Biochemist: The site on this SNRNP25 ubiquitin-like domain-containing protein from grasses mixes lysines and arginines with aromatic rings and exposed backbone. How does a 94-residue minibinder accommodate charge, grease and hydrogen bonding at once?

The target sequence: MVVLHVRWAAASSSPSPPPPSSPEEEEMEFLHECAASTPVEDVAAALAGVAALQARLLSLCRSLRERGAAAAAAAGEVERAVAEAESYASKEQVRYNRFLSPRALREHIKNIEKTAVTALQESPEALCLQQKSSGDKLENVQLWWAGKELAMGKKLCDYIGVNDKTKIIIRLKHVPQSS

The starting binder: QSIREEIEDRIDNLEDKYDEFQEAAEEYEEPENYEMVEPMIQVLIPANEILGYLEKALENPDEMDEEELEEVFDLYEKIREKFKELRERMKEAQ

In silico complex, binder last:
């Protein structure tokens, strides 16, 4: 299995120019595994899905922490669930050689949503737990390795070779729409 | 001193170079960086193949062919020279 160290920017897809000195863009990172023979389009789809789940979970954690700060004394279970999810989805896990799993991301999301509904005694809709956005998944994604865009229709090994015991850096990009 | 240690040292060195140049390439995504992309890839791909062979030799020492290992060590030295050339070209492009 090839280890993919994926890097992507969560805020780069929608351009409102931030103040130059402000860190509005958030660099995201995670580890993923695939066979070197995996088609590029399948790698792209898998990484786009993991990235969307990572961003959704972290956004949910931020929203509940901001809301839970007002009710924190009554909702300690929410704070514990948020802290565990943030630790799991954090880019710092790359330093510990820990992989990000779509299954685990979904489990954390479900656990937080359930815990928040129970602890705050509000419906999921009232808590705005299902954010409607064009970012439900990353769309129009590109994969880049060593400065080269990986073409759909080719395999990962057509670019990196057949060694499946290597770790590579993949830049996951969102291609801006026209106009 | 052992042959195992020689293989491990070469793996460590080659992995360090591979990671260094992958990081550098990730910084050069602009069009003027295109000139360095192909030279870099031409070094990274064979470096990765040598790593694969050395890693297999470490896992299966009873299957290790000393003549093949010597050939791989020779390729390793050639790839080290190519990394040095690549680094010099990158300095000139600054």
């Amino acid at each position: 299995m090839v280890v993919l160290h994926v890097r992507w920017a969560a805020a780069s897809s929608s351009p409102s120019p931030p103040p130059p000195s402000s860190p509005e863009e958030e660099e995201m990172e995670f580890l993923h595994e695939c066979a070197a023979s995996t088609p590029v389009e399948d790698v792209a789809a898998a990484l786009a899905g993991v990235a969307a789940l990572q961003a959704r979970l972290l956004s949910l954690c931020r929203s509940l922490r901001e809301r839970g700060a007002a009710a924190a004394a009554a909702a300690g279970e929410v704070e514990r669930a948020v802290a565990e999810a943030e630790s799991y989805a954090s880019k710092e896990q790359v330093r510990y050689n820990r992989f990000l799993s779509p299954r685990a991301l979904r489990e954390h999301i479900k656990n937080i949503e359930k815990t928040a509904v129970t602890a705050l005694q509000e419906s999921p809709e009232a808590l705005c737990l299902q954010q409607k956005s064009s970012g439900d998944k990353l769309e129009n994604v590109q994969l880049w390795w060593a400065g080269k865009e990986l073409a759909m229709g080719k395999k990962l090994c057509d670019y990196i070779g057949v060694n499946d015991k290597t770790k590579i850096i993949i830049r996951l990009k969102h291609v801006p729409q026209s106009s | 001193q052992s042959i195992r240690e020689e293989i491990e040292d070469r793996i460590d060195n080659l992995e360090d170079k591979y990671d260094e140049f992958q990081e550098a390439a990730e910084e050069y995504e602009e069009p003027e960086n295109y000139e360095m992309v192909e030279p870099m890839i031409q070094v990274l791909i064979p470096a990765n193949e040598i790593l694969g062979y050395l890693e297999k030799a470490l896992e299966n020492p009873d299957e290790m062919d000393e003549e093949e290992l010597e050939e791989v060590f020779d390729l390793y030295e050639k790839i080290r020279e190519k990394f040095k050339e690549l680094r010099e070209r990158m300095k000139e492009a600054q």

Structural biologist: It starts with two helices against the site. Every structure and outcome here is a computational prediction, and none is measured. Each step makes swaps in the baseline, the best binder so far.

Biochemist: Does E29I/E59L improve recognition of the target?

Structural biologist: No, predicted recognition worsens. Binder Glu29, on helix 1, and Glu59, on helix 2, form salt bridges with target Lys173 and Lys165, respectively. Ile29 only grazes the target, and Leu59 finds no lasting partner. Lost charge pairing is a plausible cause, though neither swap is isolated.

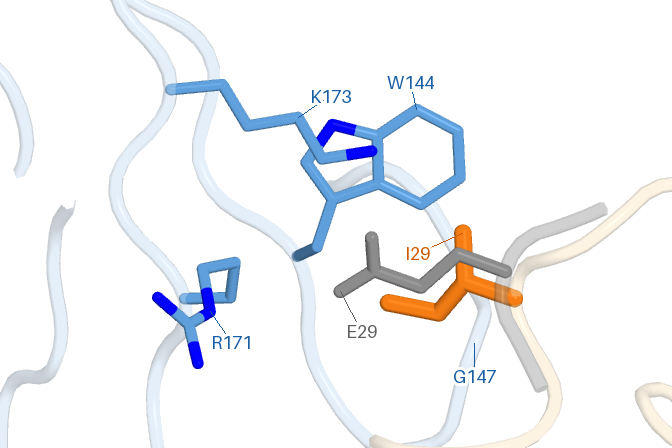
E29I is shown near target Trp144, Gly147, Arg171 and Lys173, with the old side chain gray, the new one orange and target residues blue. Only one of the repeated predictions is pictured each time, with dashes for its possible hydrogen bonds; the description keeps to bonds found in a majority of the models.

Biochemist: Is the interaction likely to be reinforced by L51A?

Structural biologist: No, it is predicted to be undermined. Leu51 on helix 2 brushes target Asn163, and alanine loses that touch. Binder Glu26 also shifts its packing from target Arg171 to Ile169. These small changes offer no clear explanation.

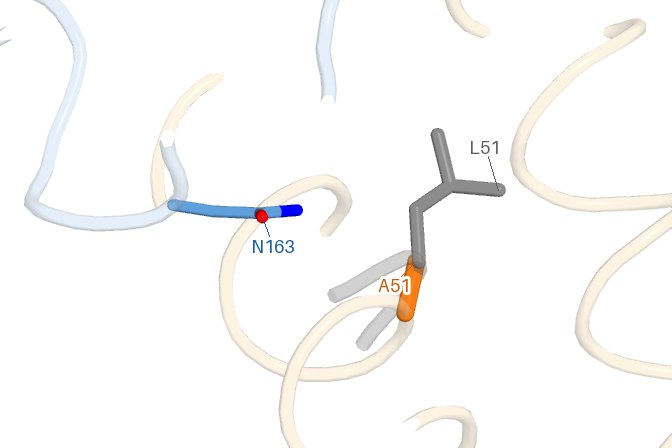
L51A is shown beside target Asn163.

Biochemist: Consider A25L/E26Q. Does it raise, lower or preserve binding?

Structural biologist: It lowers predicted binding sharply, leaving no reliable bound arrangement. In the baseline's helix 1, Ala25 rests against target Ala146, while Glu26 pairs with target Arg7 and Arg171. Leucine may crowd a tight spot, but its effect can't be separated from glutamine's.

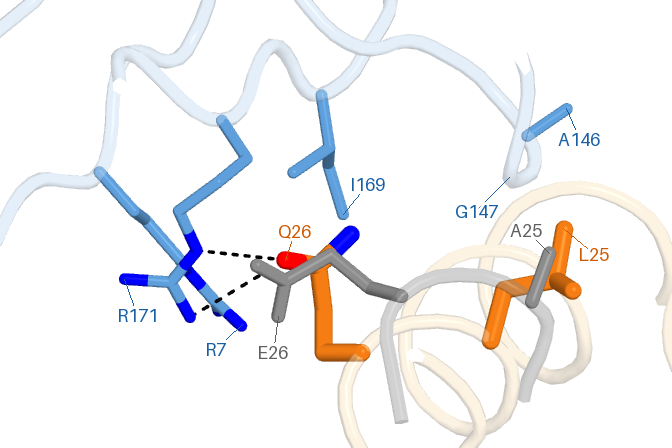
A25L/E26Q is shown with target Arg7, Ala146, Ile169 and Arg171.

Biochemist: Does I41Y confer improved recognition?

Structural biologist: No, modelled recognition worsens greatly. Ile41 on helix 2 lies against target Trp145 and Lys148. Tyrosine keeps both and reaches target Tyr159, while binder Ile45 gains contact with Trp145 and binder Asn48 loses its packing against target Asn163. Perhaps the bulky ring disturbs how the helix sits.

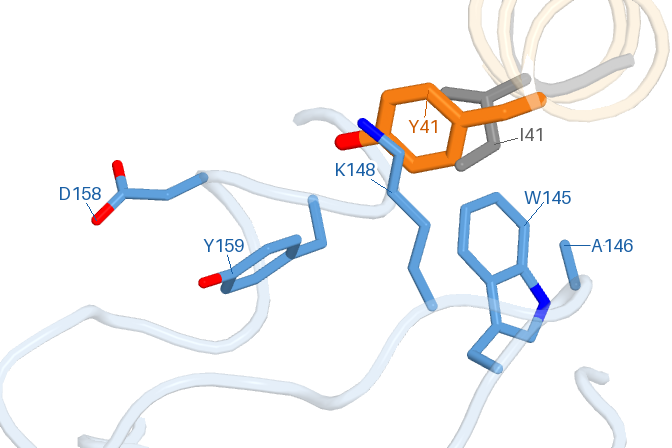
I41Y is shown among target Trp145, Lys148 and Tyr159.

Biochemist: Is Q22A likely to reinforce the interaction?

Structural biologist: No, it is expected to undermine it severely. Gln22 on helix 1 hydrogen-bonds to target Trp145 and the backbone of Lys167 and Ile169, and nestles against Ile168 and Ile169. A methyl group cannot supply those bonds, which probably explains why the variant has no convincing placement.

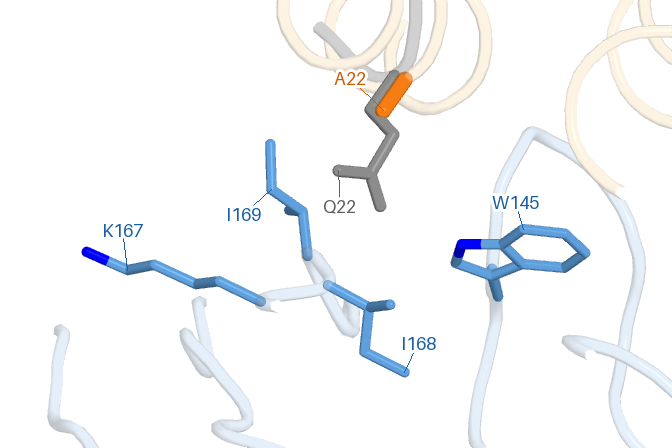
Q22A, laid onto the baseline's pose, is shown with target Trp145, Lys167, Ile168 and Ile169.

Biochemist: Consider E26I. What happens to binding?

Structural biologist: Predicted binding rises, and this becomes the baseline. Binder position 26 gives up salt bridges to target Arg7 and Arg171 but still leans on Arg171. Binder Glu29 gains a bridge to that arginine, while binder Glu23 loses packing against target Ile169. Isoleucine may suit the arginine's hydrocarbon stem while leaving its charged tip to Glu29.

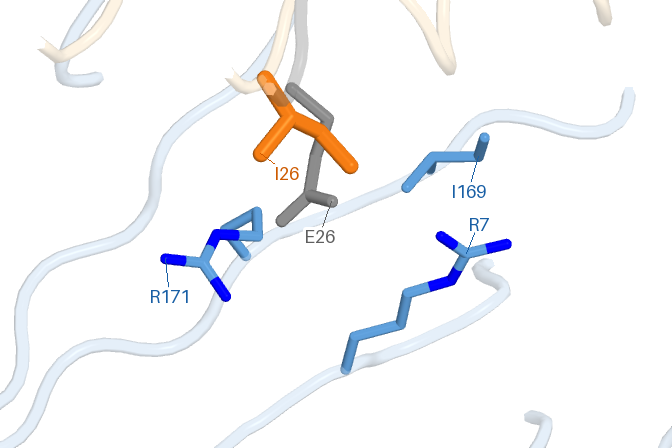
E26I is shown with target Arg7, Ile169 and Arg171.

Biochemist: Does I26Q/L44I improve recognition?

Structural biologist: No, computed recognition is far worse, with no dependable docking. In the baseline, Ile26 contacts target Arg171, and Leu44 on helix 2 contacts target Trp145. Added polarity at 26 or altered branching at 44 could spoil that packing.

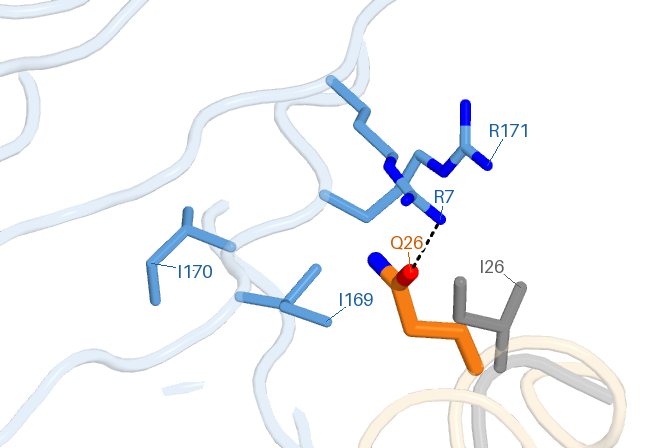
I26Q is shown with target Arg7, Ile169 and Arg171.

Biochemist: Is I41Y likely to reinforce the interaction on this baseline?

Structural biologist: No, the prediction is again weaker. Binder Tyr41 meets target Trp145 and Lys148 just as isoleucine does, so the contacts don't explain the loss.

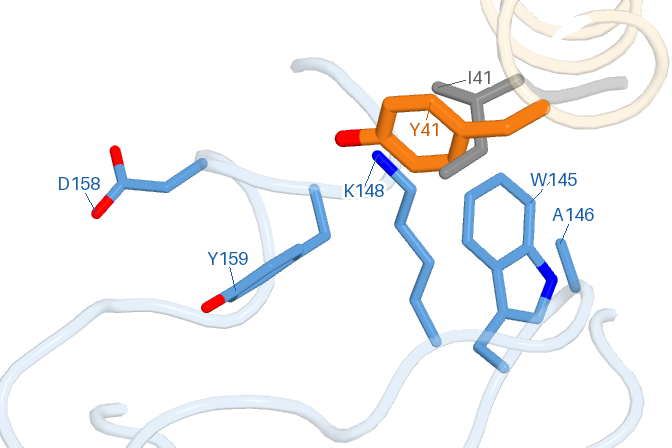
I41Y is shown with target Trp145, Ala146, Lys148, Asp158 and Tyr159.

Biochemist: Consider E29A. Does it raise, lower or preserve binding?

Structural biologist: It lowers expected binding steeply, and the binder's position becomes uncertain. In this baseline, Glu29 lies against target Trp144 and Gly147 and bridges both Arg171 and Lys173. Alanine has neither the reach nor the charge, which may matter more now that binder position 26 is neutral.

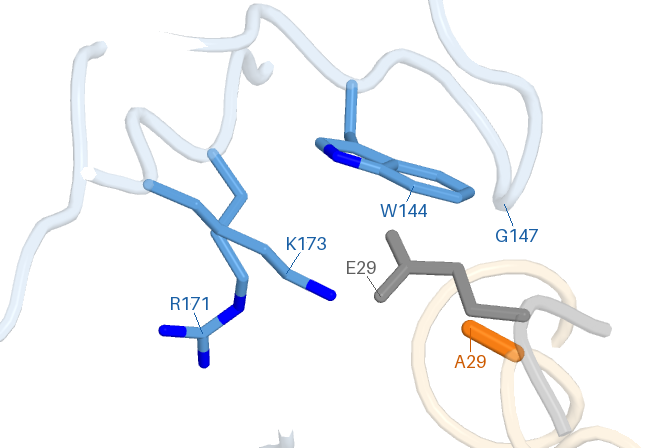
E29A is shown with target Trp144, Gly147, Arg171 and Lys173.

Biochemist: Does E29K/N48L confer better recognition?

Structural biologist: No, predicted recognition is much worse, and no credible complex emerges. Binder Lys29 would put positive charge beside target Arg171 and Lys173. On helix 2, Asn48 hydrogen-bonds to target Asn163, Thr166 and the backbone of Ile160, which leucine's side chain cannot do. Either swap could be responsible.

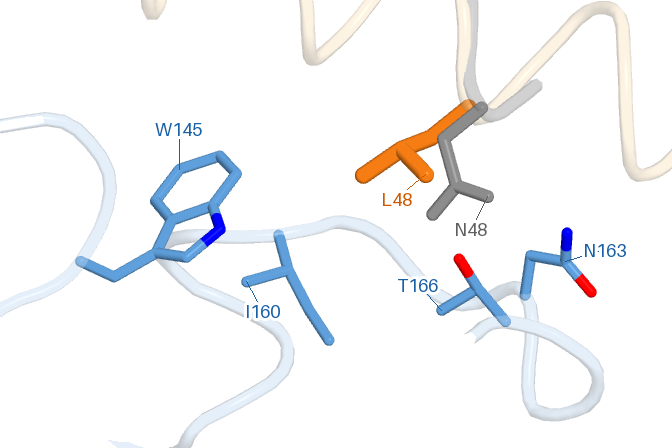
N48L, laid onto the baseline's pose, is shown with target Trp145, Ile160, Asn163 and Thr166.

Biochemist: Is the interaction likely to be reinforced by N48V alone?

Structural biologist: No, it is predicted to be badly undermined, with no well-defined binding mode. This isolates binder position 48. Valine is close to asparagine in size but lacks its amide, suggesting that the hydrogen bonds to target Ile160, Asn163 and Thr166 help anchor helix 2.

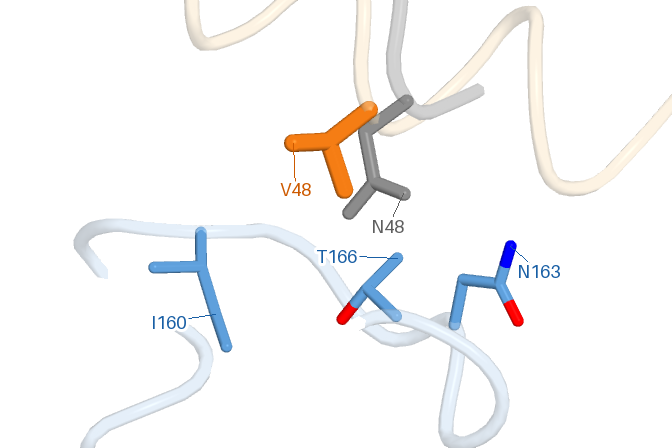
N48V is shown with target Ile160, Asn163 and Thr166.

Biochemist: Consider Y18D/A25F. Which way does binding go?

Structural biologist: Modelled binding drops a long way. On helix 1, Tyr18 skims target Trp145, Thr166, Lys167 and Ile168, whereas aspartate skims only Lys167. Binder Phe25 keeps alanine's contact with target Ala146, but binder Asn48 loses a hydrogen bond and packing with target Asn163. Added bulk at 25 or the missing ring at 18 may shift the binder.

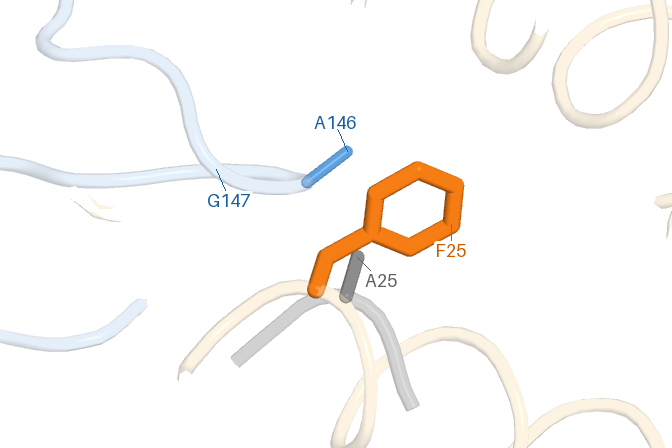
A25F is shown beside target Ala146 and Gly147.

Biochemist: Does L44Q improve recognition?

Structural biologist: No, computed recognition worsens greatly, and the binder can't be placed with confidence. Its Leu44 sits against target Trp145, and a polar amide is probably a poor substitute for hydrocarbon against that ring.

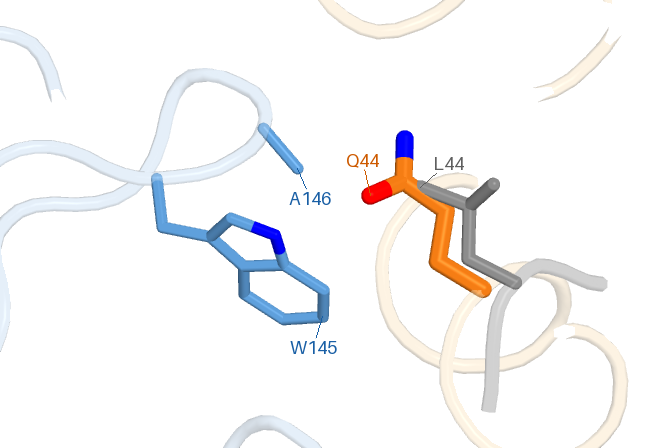
L44Q is shown beside target Trp145 and Ala146.

Biochemist: Is E55H/E59D likely to reinforce the interaction?

Structural biologist: Yes, it is predicted to, and both swaps join the baseline. On helix 2, Glu55 has only glancing contact with target Asn163 and Lys165. His55 lies against Lys165 and hydrogen-bonds to its backbone, while the shorter Asp59 keeps the salt bridge to that lysine. Elsewhere, binder Glu29 gains packing with target Arg171, and binder Val37 loses it with target Lys148. The closer hold on Lys165 may explain the gain, but credit belongs to the pair.

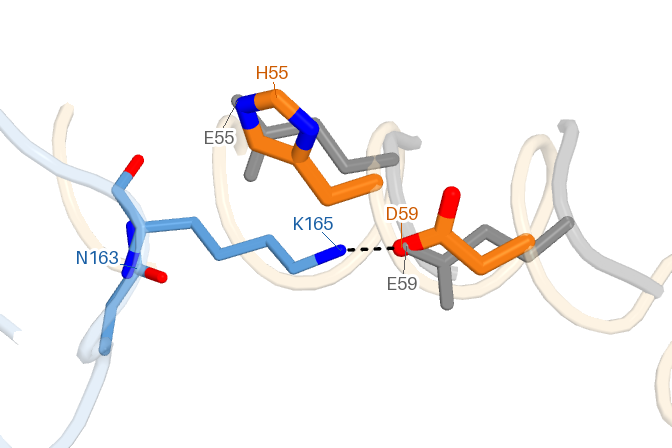
E55H/E59D is shown with target Asn163 and Lys165.

Biochemist: Consider Q22F. Does it raise, lower or preserve binding?

Structural biologist: It lowers predicted binding drastically, leaving no trustworthy fit. Phenylalanine cannot reproduce binder Gln22's hydrogen bonds to target Trp145 and the strand backbone. Small and large nonpolar replacements both fare badly, which points to the amide as the useful feature.

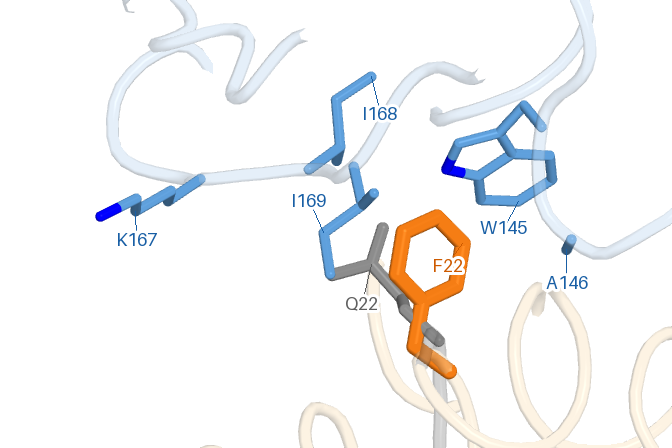
Q22F is shown with target Trp145, Lys167, Ile168 and Ile169.

Biochemist: Which design is best overall?

Structural biologist: The one carrying E26I/E55H/E59D. Its predicted binding is far better than the starting binder's, and its interface is modelled with confidence.

Its sequence: QSIREEIEDRIDNLEDKYDEFQEAAIEYEEPENYEMVEPMIQVLIPANEILGYLHKALDNPDEMDEEELEEVFDLYEKIREKFKELRERMKEAQ

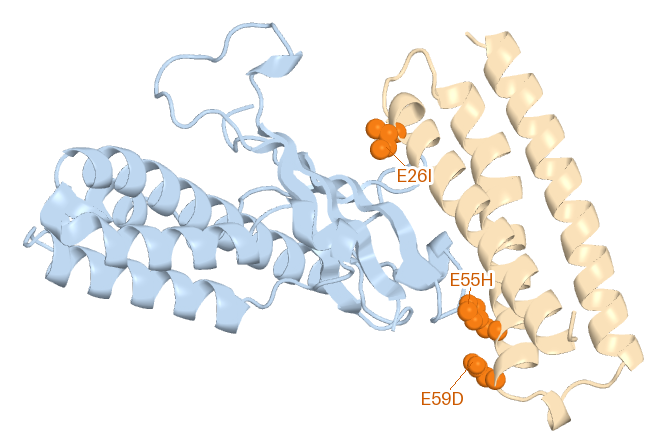
The whole final complex is shown with the target pale blue, the binder pale orange and side chains that differ from the start as orange spheres.

Biochemist: So what does this target want from a binder?

Structural biologist: The predictions favor two amide anchors that reach target backbone: Gln22 at the strand bearing Lys167 and Ile169, and Asn48 at Ile160, with further bonds to Asn163 and Thr166. They also favor aliphatic packing, with binder Leu44 on target Trp145, Ile41 on Lys148 and Ile26 on Arg171.

Acidic side chains suit selected spots: binder Glu29 at target Arg171 and Lys173, and Asp59, together with His55, at target Lys165. Binder Glu23 pairs with target Arg7, though no swap tests it.

The predictions argue against nonpolar replacements at binder positions 22 and 48, tyrosine at 41, glutamine at 44, alanine at 51 and losing the acid at 29. Keeping Tyr18 and a small residue at 25 also looks prudent, though that rests on paired swaps alone.